The starting design is an 89-residue minibinder against a bAvd-like domain-containing protein from the unclassified Parcubacteria group. All structures, and all verdicts on whether a mutation strengthens, weakens or maintains binding, come from computation rather than measurement.

Target sequence: MTPPDKTPSVILKIRLLHKELYTIGHKLSKRDKLGIHASVEKCCLELFSMVIAAAFTHRQDKNKIVLLKTARVRCEMLANLMRTEHELGIIAEETYLHISSQMVGIGKDLNGWITYQTQKKS

Starting design: MSVEEKAAAIINQYAPPEPDVEKIEREIKEFVASGKSKEERRAIVAALRKAAPKWAFVLYLFGDLKTIKKKEEIVYRLPELLDELYDEA

Modelled complex:
């Protein structure tokens, strides 16, 4: 059984995803790298920044849940952009499925955090 | 030095490879305690909260995985300390 401190945080998961997306960008045509894939990287960095900000927002501050829900929307936007890259033939199916798996994990972590934040009473 | 500048200076002590976490936490507690009213103490916590995401962003964006894994406990400890100090103010 892996100790809890060896399970990647959602912040680390998003950083690792960003690193993979950046690496994918090097393999793309200049048009795609500077076009749709630039939007992918920007969306990922925005998600990253929102989750970090949420981590340091007071547990009872109403802005914390807003940040987390906004991050969840950014995660969905990122998934839609990656689907579009796959549909346009910009990335291979294997790459898309790999990235999609990581985004599902991040989405589940954000959903769990939102649920905890919404239901916390003590 | 402004509250914001002092808060940033204290948070930046986490930057070295082997930060003295206990010392930094004592400095945070002392800084918050120096506020003369509930409002002042909460303003100091707010300044610390403003500085902390900047430190974390630099850690995660520019740090290697070994450094990130080593310091990530700070990312969990610091918000809890700040929440406690805010609540106790």
């Amino acid at each position: 059984m892996t100790p809890p401190d060896k399970t990647p945080s959602v912040i680390l998961k998003i950083r690792l995803l960003h690193k993979e997306l950046y690496t994918i960008g090097h393999k793309l045509s200049k048009r795609d790298k500077l076009g749709i894939h630039a939007s992918v990287e920007k969306c990922c960095l925005e998600l990253f920044s929102m989750v970090i900000a949420a981590a340091f927002t007071h547990r009872q501050d109403k802005n914390k849940i807003v940040l987390l829900k906004t991050a969840r929307v950014r995660c969905e936007m990122l998934a839609n952009l990656m689907r579009t890259e796959h549909e346009l033939g910009i990335i291979a199916e294997e790459t898309y499925l790999h990235i999609s798996s990581q985004m599902v994990g991040i989405g589940k972590d954000l959903n769990g955090w939102i649920t905890y934040q919404t239901q916390k009473k003590s | 030095m402004s509250v914001e500048e002092k808060a940033a200076a204290i948070i930046n002590q986490y930057a070295p490879p082997e930060p003295d976490v206990e010392k930094i936490e004592r400095e945070i507690k002392e800084f918050v305690a120096s506020g003369k009213s509930k409002e002042e103490r909460r303003a100091i916590v707010a300044a610390l909260r403003k500085a902390a995401p900047k430190w974390a962003f630099v850690l995660y964006l520019f740090g290697d995985l070994k450094t990130i894994k080593k310091k990530e406990e700070i990312v969990y400890r610091l918000p809890e300390l700040l929440d406690e100090l805010y609540d106790e103010a």

The binder engages through its third and fourth helices. Its Phe57 and Tyr60 meet a hydrophobic helical surface formed by target Ile11, Leu12, Phe48 and Ile52, while backbone atoms of binder Tyr60 and Leu61 hydrogen-bond to target Arg15. Binder Ala52, Pro53, Ala56, Leu78 and Pro79 surround target Phe56. Binder Asp83 and Asp87 form salt bridges with Arg59 in a target loop.

This design is the initial reference. Mutations are made in the binder, and a design that outperforms the reference replaces it.

## Design 1

With R49L and L61Q, predicted affinity falls. Binder Leu49 adds contact with target Phe56, but Gln61 only grazes its neighbors and loses the backbone hydrogen bond to target Arg15. A polar amide may be poorly suited beside target Leu45 and Phe48.

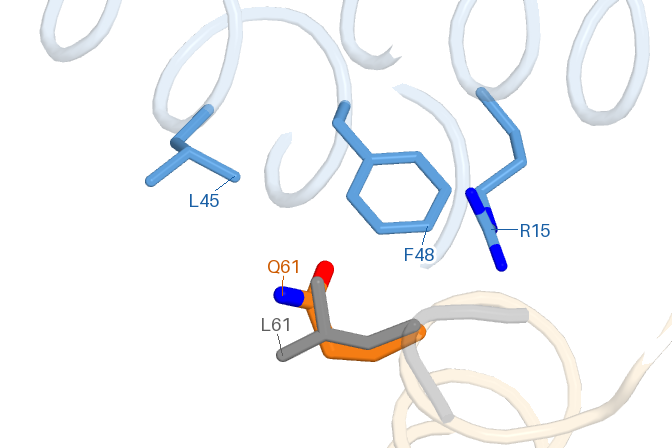
L61Q near target Arg15, Leu45 and Phe48, with the old side chain gray, the new one orange and target residues blue. Each close-up shows one of several predicted models, with close polar atoms joined by dashes; the text goes by what most predictions agree on, which may be fewer bonds.

## Design 2

Y76F outperforms the reference in silico and is carried forward. The tyrosine only brushes target Ser9, and the phenylalanine has no consistent target contact, so the contacts do not explain the gain.

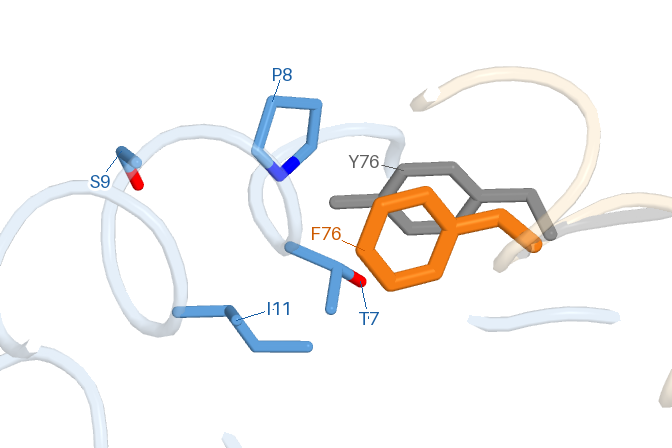
Y76F beside target Thr7, Pro8, Ser9 and Ile11.

## Design 3

F57Y with Y60A is predicted to diminish binding sharply. No reliable binding pose emerges. Alanine removes the ring that covers target Ile11, Leu12 and Phe48, while tyrosine brings a hydroxyl to a largely nonpolar site; either could be responsible.

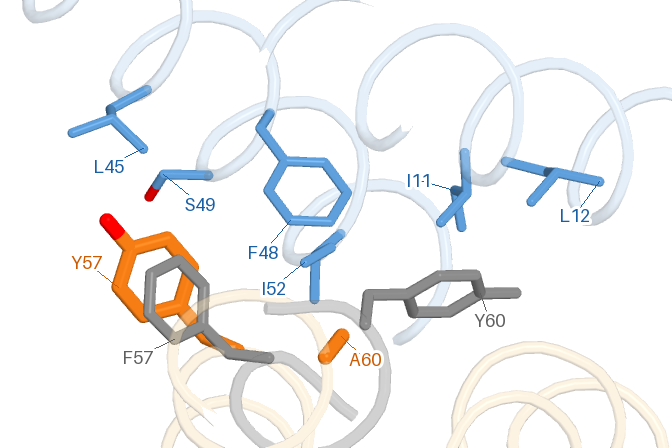
Y60A and F57Y with target Ile11, Leu12, Phe48 and Ile52.

## Design 4

P53A and L82F together raise predicted affinity, and both are kept. Binder Ala53 preserves the proline's contact with target Phe56, and Phe82 reaches that ring where leucine made no lasting contact. Binder Arg49 gains a hydrogen bond to the same residue's backbone, although Leu78 loses contact, and the bond to target Arg15 shifts from binder Leu61 to Gly63. Added aromatic packing and a more regular helix are both plausible causes.

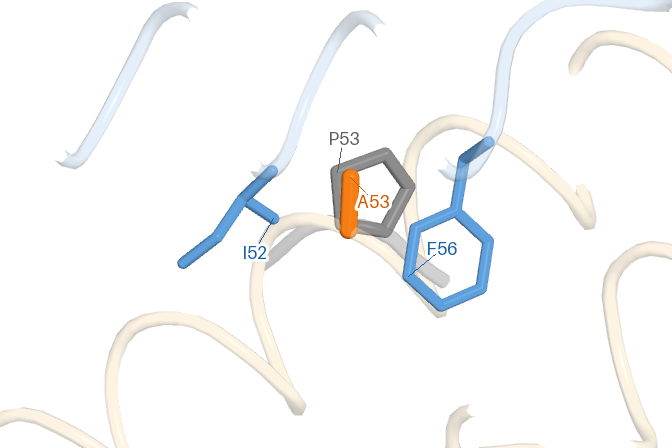
P53A next to target Ile52 and Phe56.

## Design 5

The pair Y60N and F82L underperforms badly in silico. Binder Asn60 retains the backbone bond to target Arg15 but no longer reaches target Leu12, and Leu82 falls away from target Phe56. Losing an aromatic ring at each patch probably leaves less nonpolar surface buried.

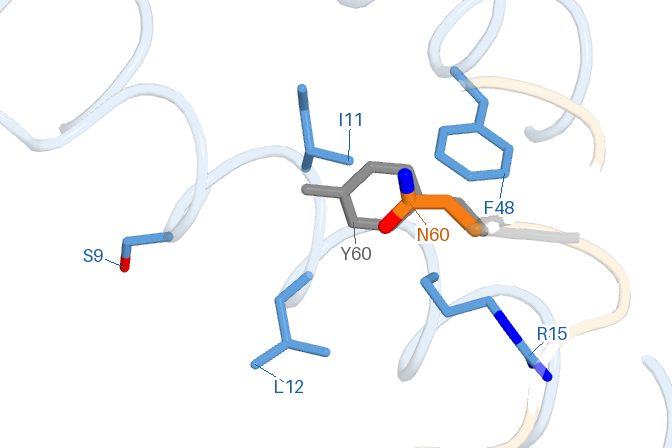
Y60N with target Ile11, Leu12, Arg15 and Phe48.

## Design 6

Predicted affinity falls steeply with F57Y, V75P, P79A and F82L. Binder Tyr57 loses target Phe48, Ala79 loses target Ala55, and Leu82 barely reaches target Phe56. Pro75 keeps the valine's contact but may distort the binder's fourth helix.

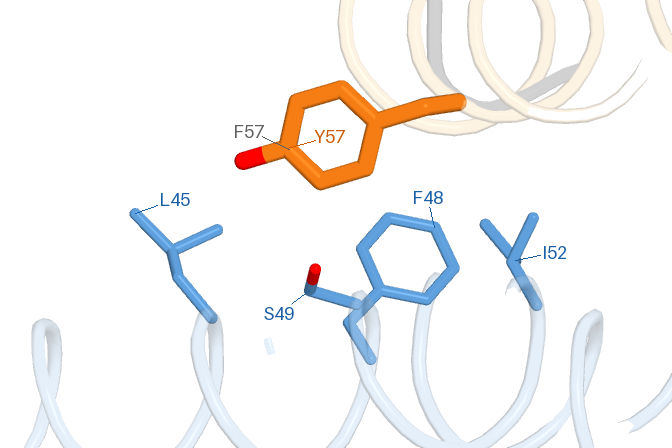
F57Y among target Leu45, Phe48, Ser49 and Ile52.

## Design 7

P16E, A53I, F57M and V75P are predicted to diminish binding greatly. Binder Ile53 adds contact with target Ala53, but Met57 loses target Phe48 and Pro75 only skims target Phe56. Binder position 16 makes no stable target contact in either form. Flexible methionine may fill the site less well than a flat ring.

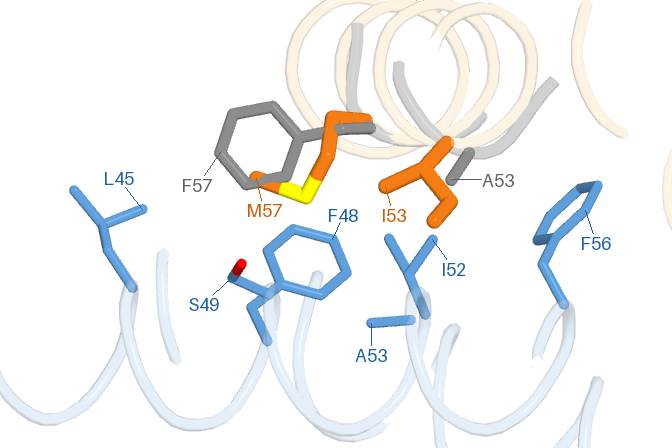
F57M and A53I with target Phe48, Ile52, Ala53 and Phe56.

## Design 8

Y86H leaves predicted affinity essentially unchanged and is not adopted. Both rings rest on target His58, suggesting that this contact does not require tyrosine.

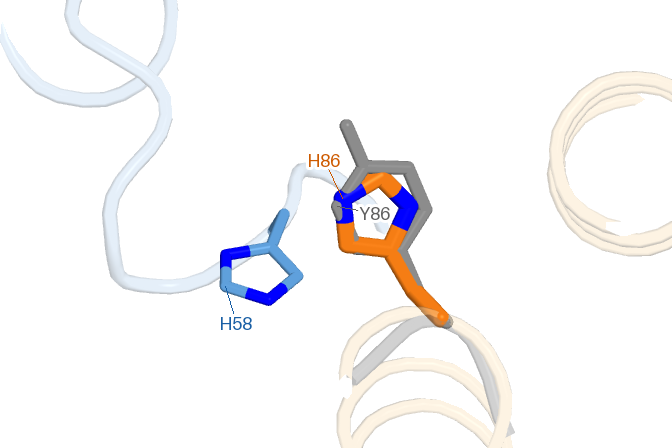
Y86H beside target His58.

## Design 9

R49M with Y60K falls far below the reference in silico. The complex has no dependable pose. Methionine cannot make the arginine's side-chain hydrogen bond to the backbone of target Phe56, and lysine would place a positive charge by a hydrophobic patch and target Arg15, which is probably unfavorable.

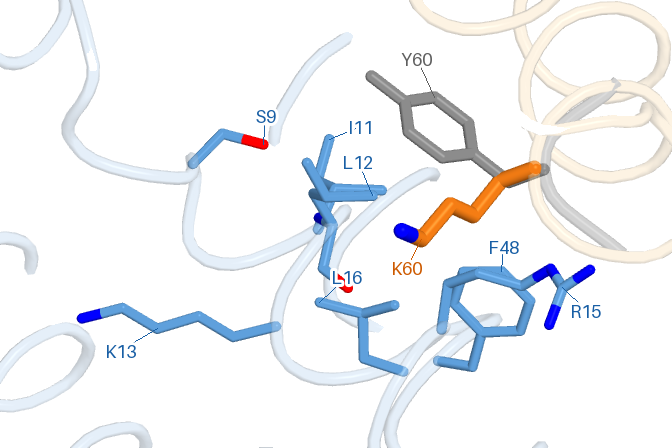
Y60K laid onto the reference pose, near target Ile11, Leu12, Arg15 and Phe48.

## Design 10

G63Y alone causes a large fall in predicted affinity. Its backbone bond to target Arg15 survives, while binder Glu72 and Phe76 lose their contacts with target Ser9. The direct contact does not explain the result; this binder loop may need a backbone geometry that glycine adopts most easily.

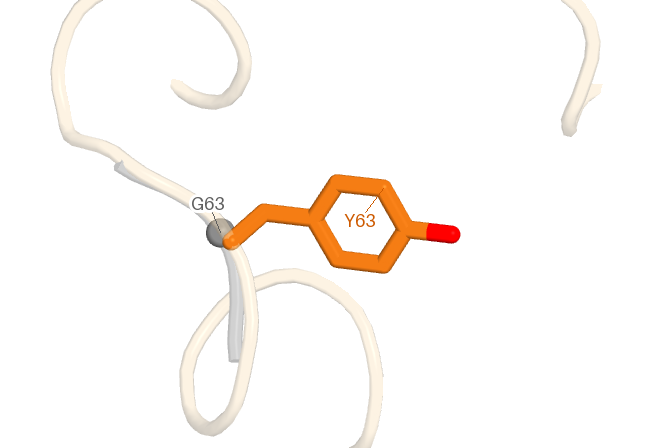
G63Y, with no target residue close enough to be drawn.

## Design 11

A56V, L61F, F76A and Y86Q are predicted to boost binding, and all four enter the reference. Where the leucine touched only target Phe48, binder Phe61 packs against target Arg15, His18, Leu45 and Phe48, and takes over the backbone bond to Arg15. Binder Val56 bridges target Ile52 and Phe56. Binder Ala76 trades target Thr2 and Ser9 for Pro8, and Gln86 stays on target His58. Fuller hydrophobic packing is a likely explanation, though no single mutation can be credited.

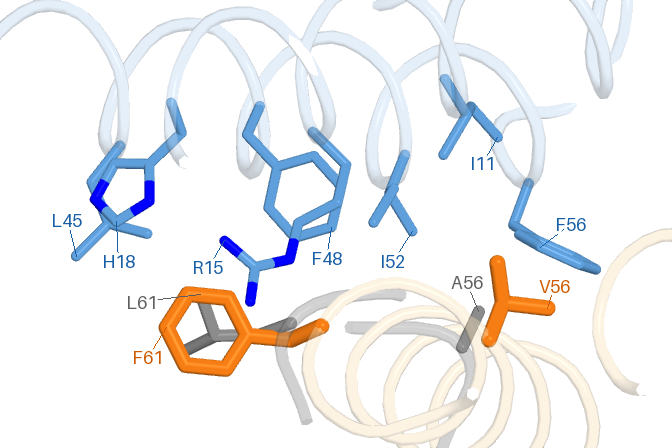
L61F and A56V with target Arg15, His18, Leu45, Phe48, Ile52 and Phe56.

## Design 12

A53V performs on a par with the reference in silico and is not retained. Valine keeps the contact with target Phe56 and adds target Ile52, so the site appears to tolerate a little more bulk without rewarding it.

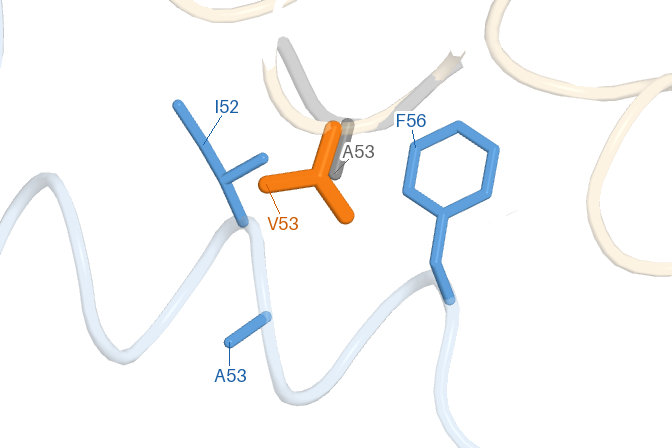
A53V beside target Ile52, Ala53 and Phe56.

## Design 13

Under F57M and V75E, predicted affinity drops sharply. Binder Met57 again loses target Phe48, keeping only target Ile52. Binder Glu75 gives up the valine's packing on target Pro8 and only grazes target Phe56, nonpolar neighbors that probably offer a carboxylate little.

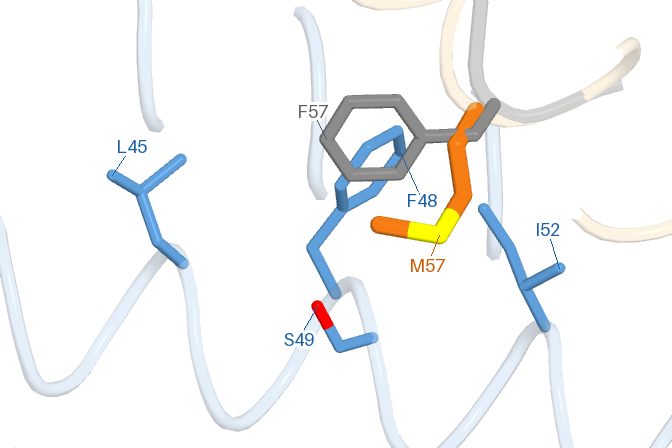
F57M with target Leu45, Phe48, Ser49 and Ile52.

## Design 14

The combination A53Y, Y60N, E72M and P79I underperforms by a wide margin in silico. Binder Tyr53 leaves target Phe56 and hydrogen-bonds to target Ser49, while Asn60 loses target Ile11 and Leu12. Binder Met72 and Ile79 add contacts with target Ile11 and Thr7, respectively, but these apparently cannot compensate.

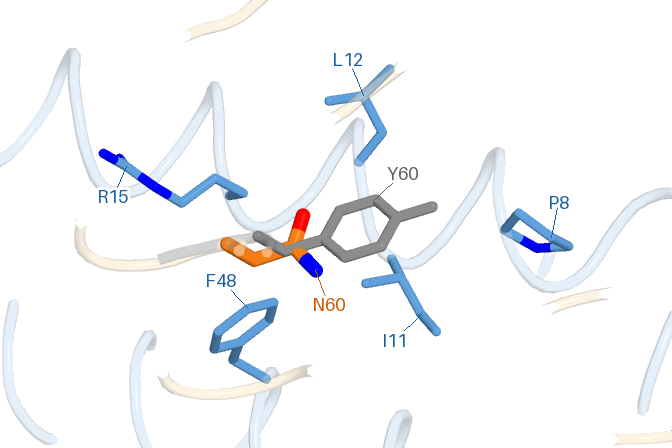
Y60N near target Ile11, Leu12, Arg15 and Phe48.

## Design 15

A53R, V56A, F57Y and Y60W are predicted to diminish binding severely. Binder Trp60 loses target Leu12 and extends toward target Ile52 and Phe56, while Ala56 loses target Ile52. Binder Tyr57 keeps the phenylalanine's contacts, and Arg53 brings a charge beside target Phe56. A larger ring at binder position 60 thus does not guarantee a better fit.

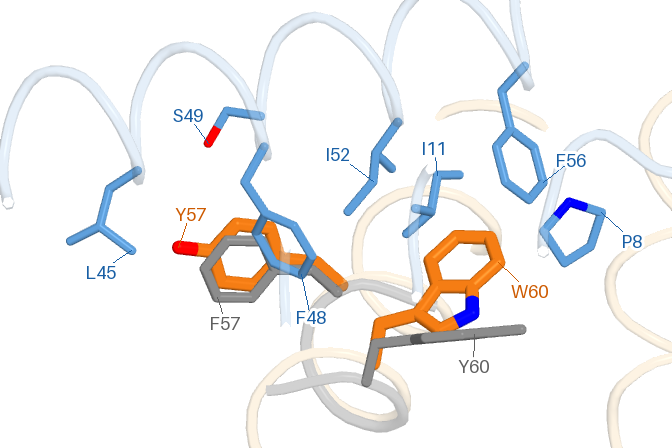
Y60W and F57Y with target Ile11, Phe48, Ile52 and Phe56.

## Design 16

Predicted affinity is much lower with A52F, F57Y, L65F and L78Q. The three new rings touch the same target residues as their predecessors. Binder Gln78, however, abandons target Phe56, as does Phe82, which suggests a disturbed hydrophobic enclosure.

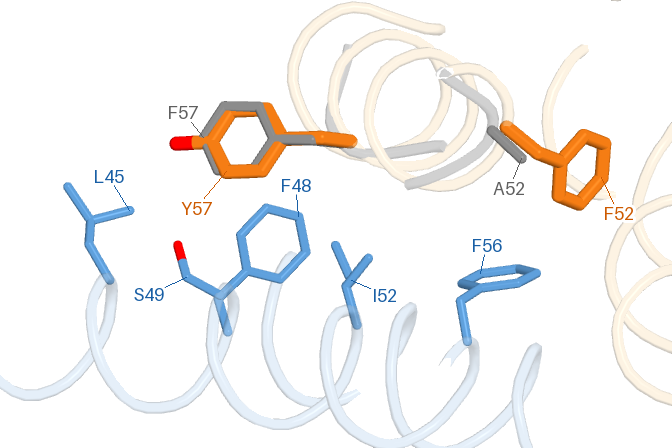
F57Y and A52F with target Phe48, Ile52 and Phe56.

## Design 17

Y60K with D87L underperforms drastically in silico. As in the other design with lysine here, no trustworthy pose is found. Besides losing the tyrosine ring, the binder gives up the carboxylate that hydrogen-bonds to target His58 and pairs with target Arg59.

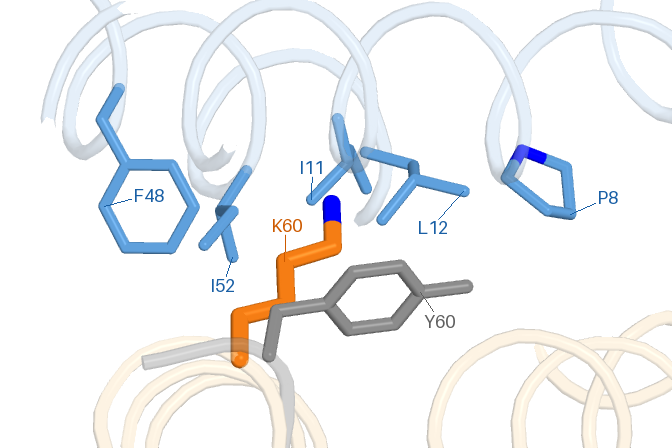
Y60K laid onto the reference pose, near target Ile11, Leu12, Phe48 and Ile52.

## Design 18

With A53F, L78F, F82L and D83F, predicted affinity falls substantially. All four new side chains touch target Phe56, but binder Phe83 loses the aspartate's salt bridge and hydrogen bond to target Arg59. Binder Arg49 also loses its hydrogen bond. Extra hydrophobic bulk seems a poor exchange for these polar interactions.

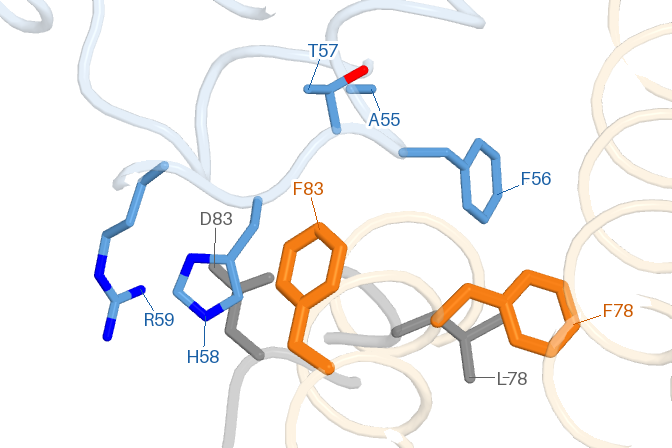
D83F and L78F with target Ala55, Phe56, Thr57, His58 and Arg59.

## Final design and target preferences

Design 11 is the best overall. It far outperforms the start in silico, and its interface is predicted with confidence. It differs from the start by P53A, A56V, L61F, Y76A, L82F and Y86Q.

Final design: MSVEEKAAAIINQYAPPEPDVEKIEREIKEFVASGKSKEERRAIVAALRKAAAKWVFVLYFFGDLKTIKKKEEIVARLPELFDELQDEA

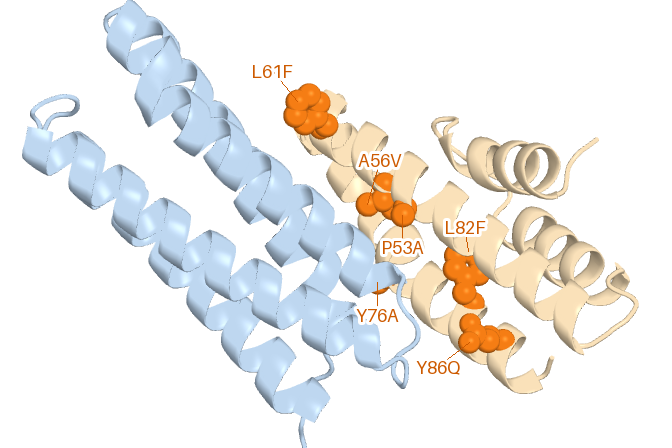
The final complex, with the target pale blue, the binder pale orange and side chains that differ from the start as orange spheres.

The predictions favor binder Phe57, Tyr60 and Phe61 as an aromatic cluster over target Ile11, Leu12, Leu45, Phe48 and Ile52, with backbone hydrogen bonds to target Arg15. Around target Phe56 they favor compact nonpolar residues at binder positions 52, 53 and 56, backed by Leu78, Pro79 and Phe82. The target's Phe56 backbone, His58 and Arg59 suit polar partners, here binder Arg49, Asp83 and Asp87. Binder position 86 appears more permissive.

The predictions disfavor replacing binder Phe57 or Tyr60, even with other aromatics, as well as reverting Phe82 to leucine, placing proline at 75, adding polar groups to the hydrophobic patches or removing the acids facing target Arg59. These lessons come from combined mutations, so individual contributions remain uncertain. The only isolated predicted loss is G63Y, which argues for keeping glycine in that binder loop.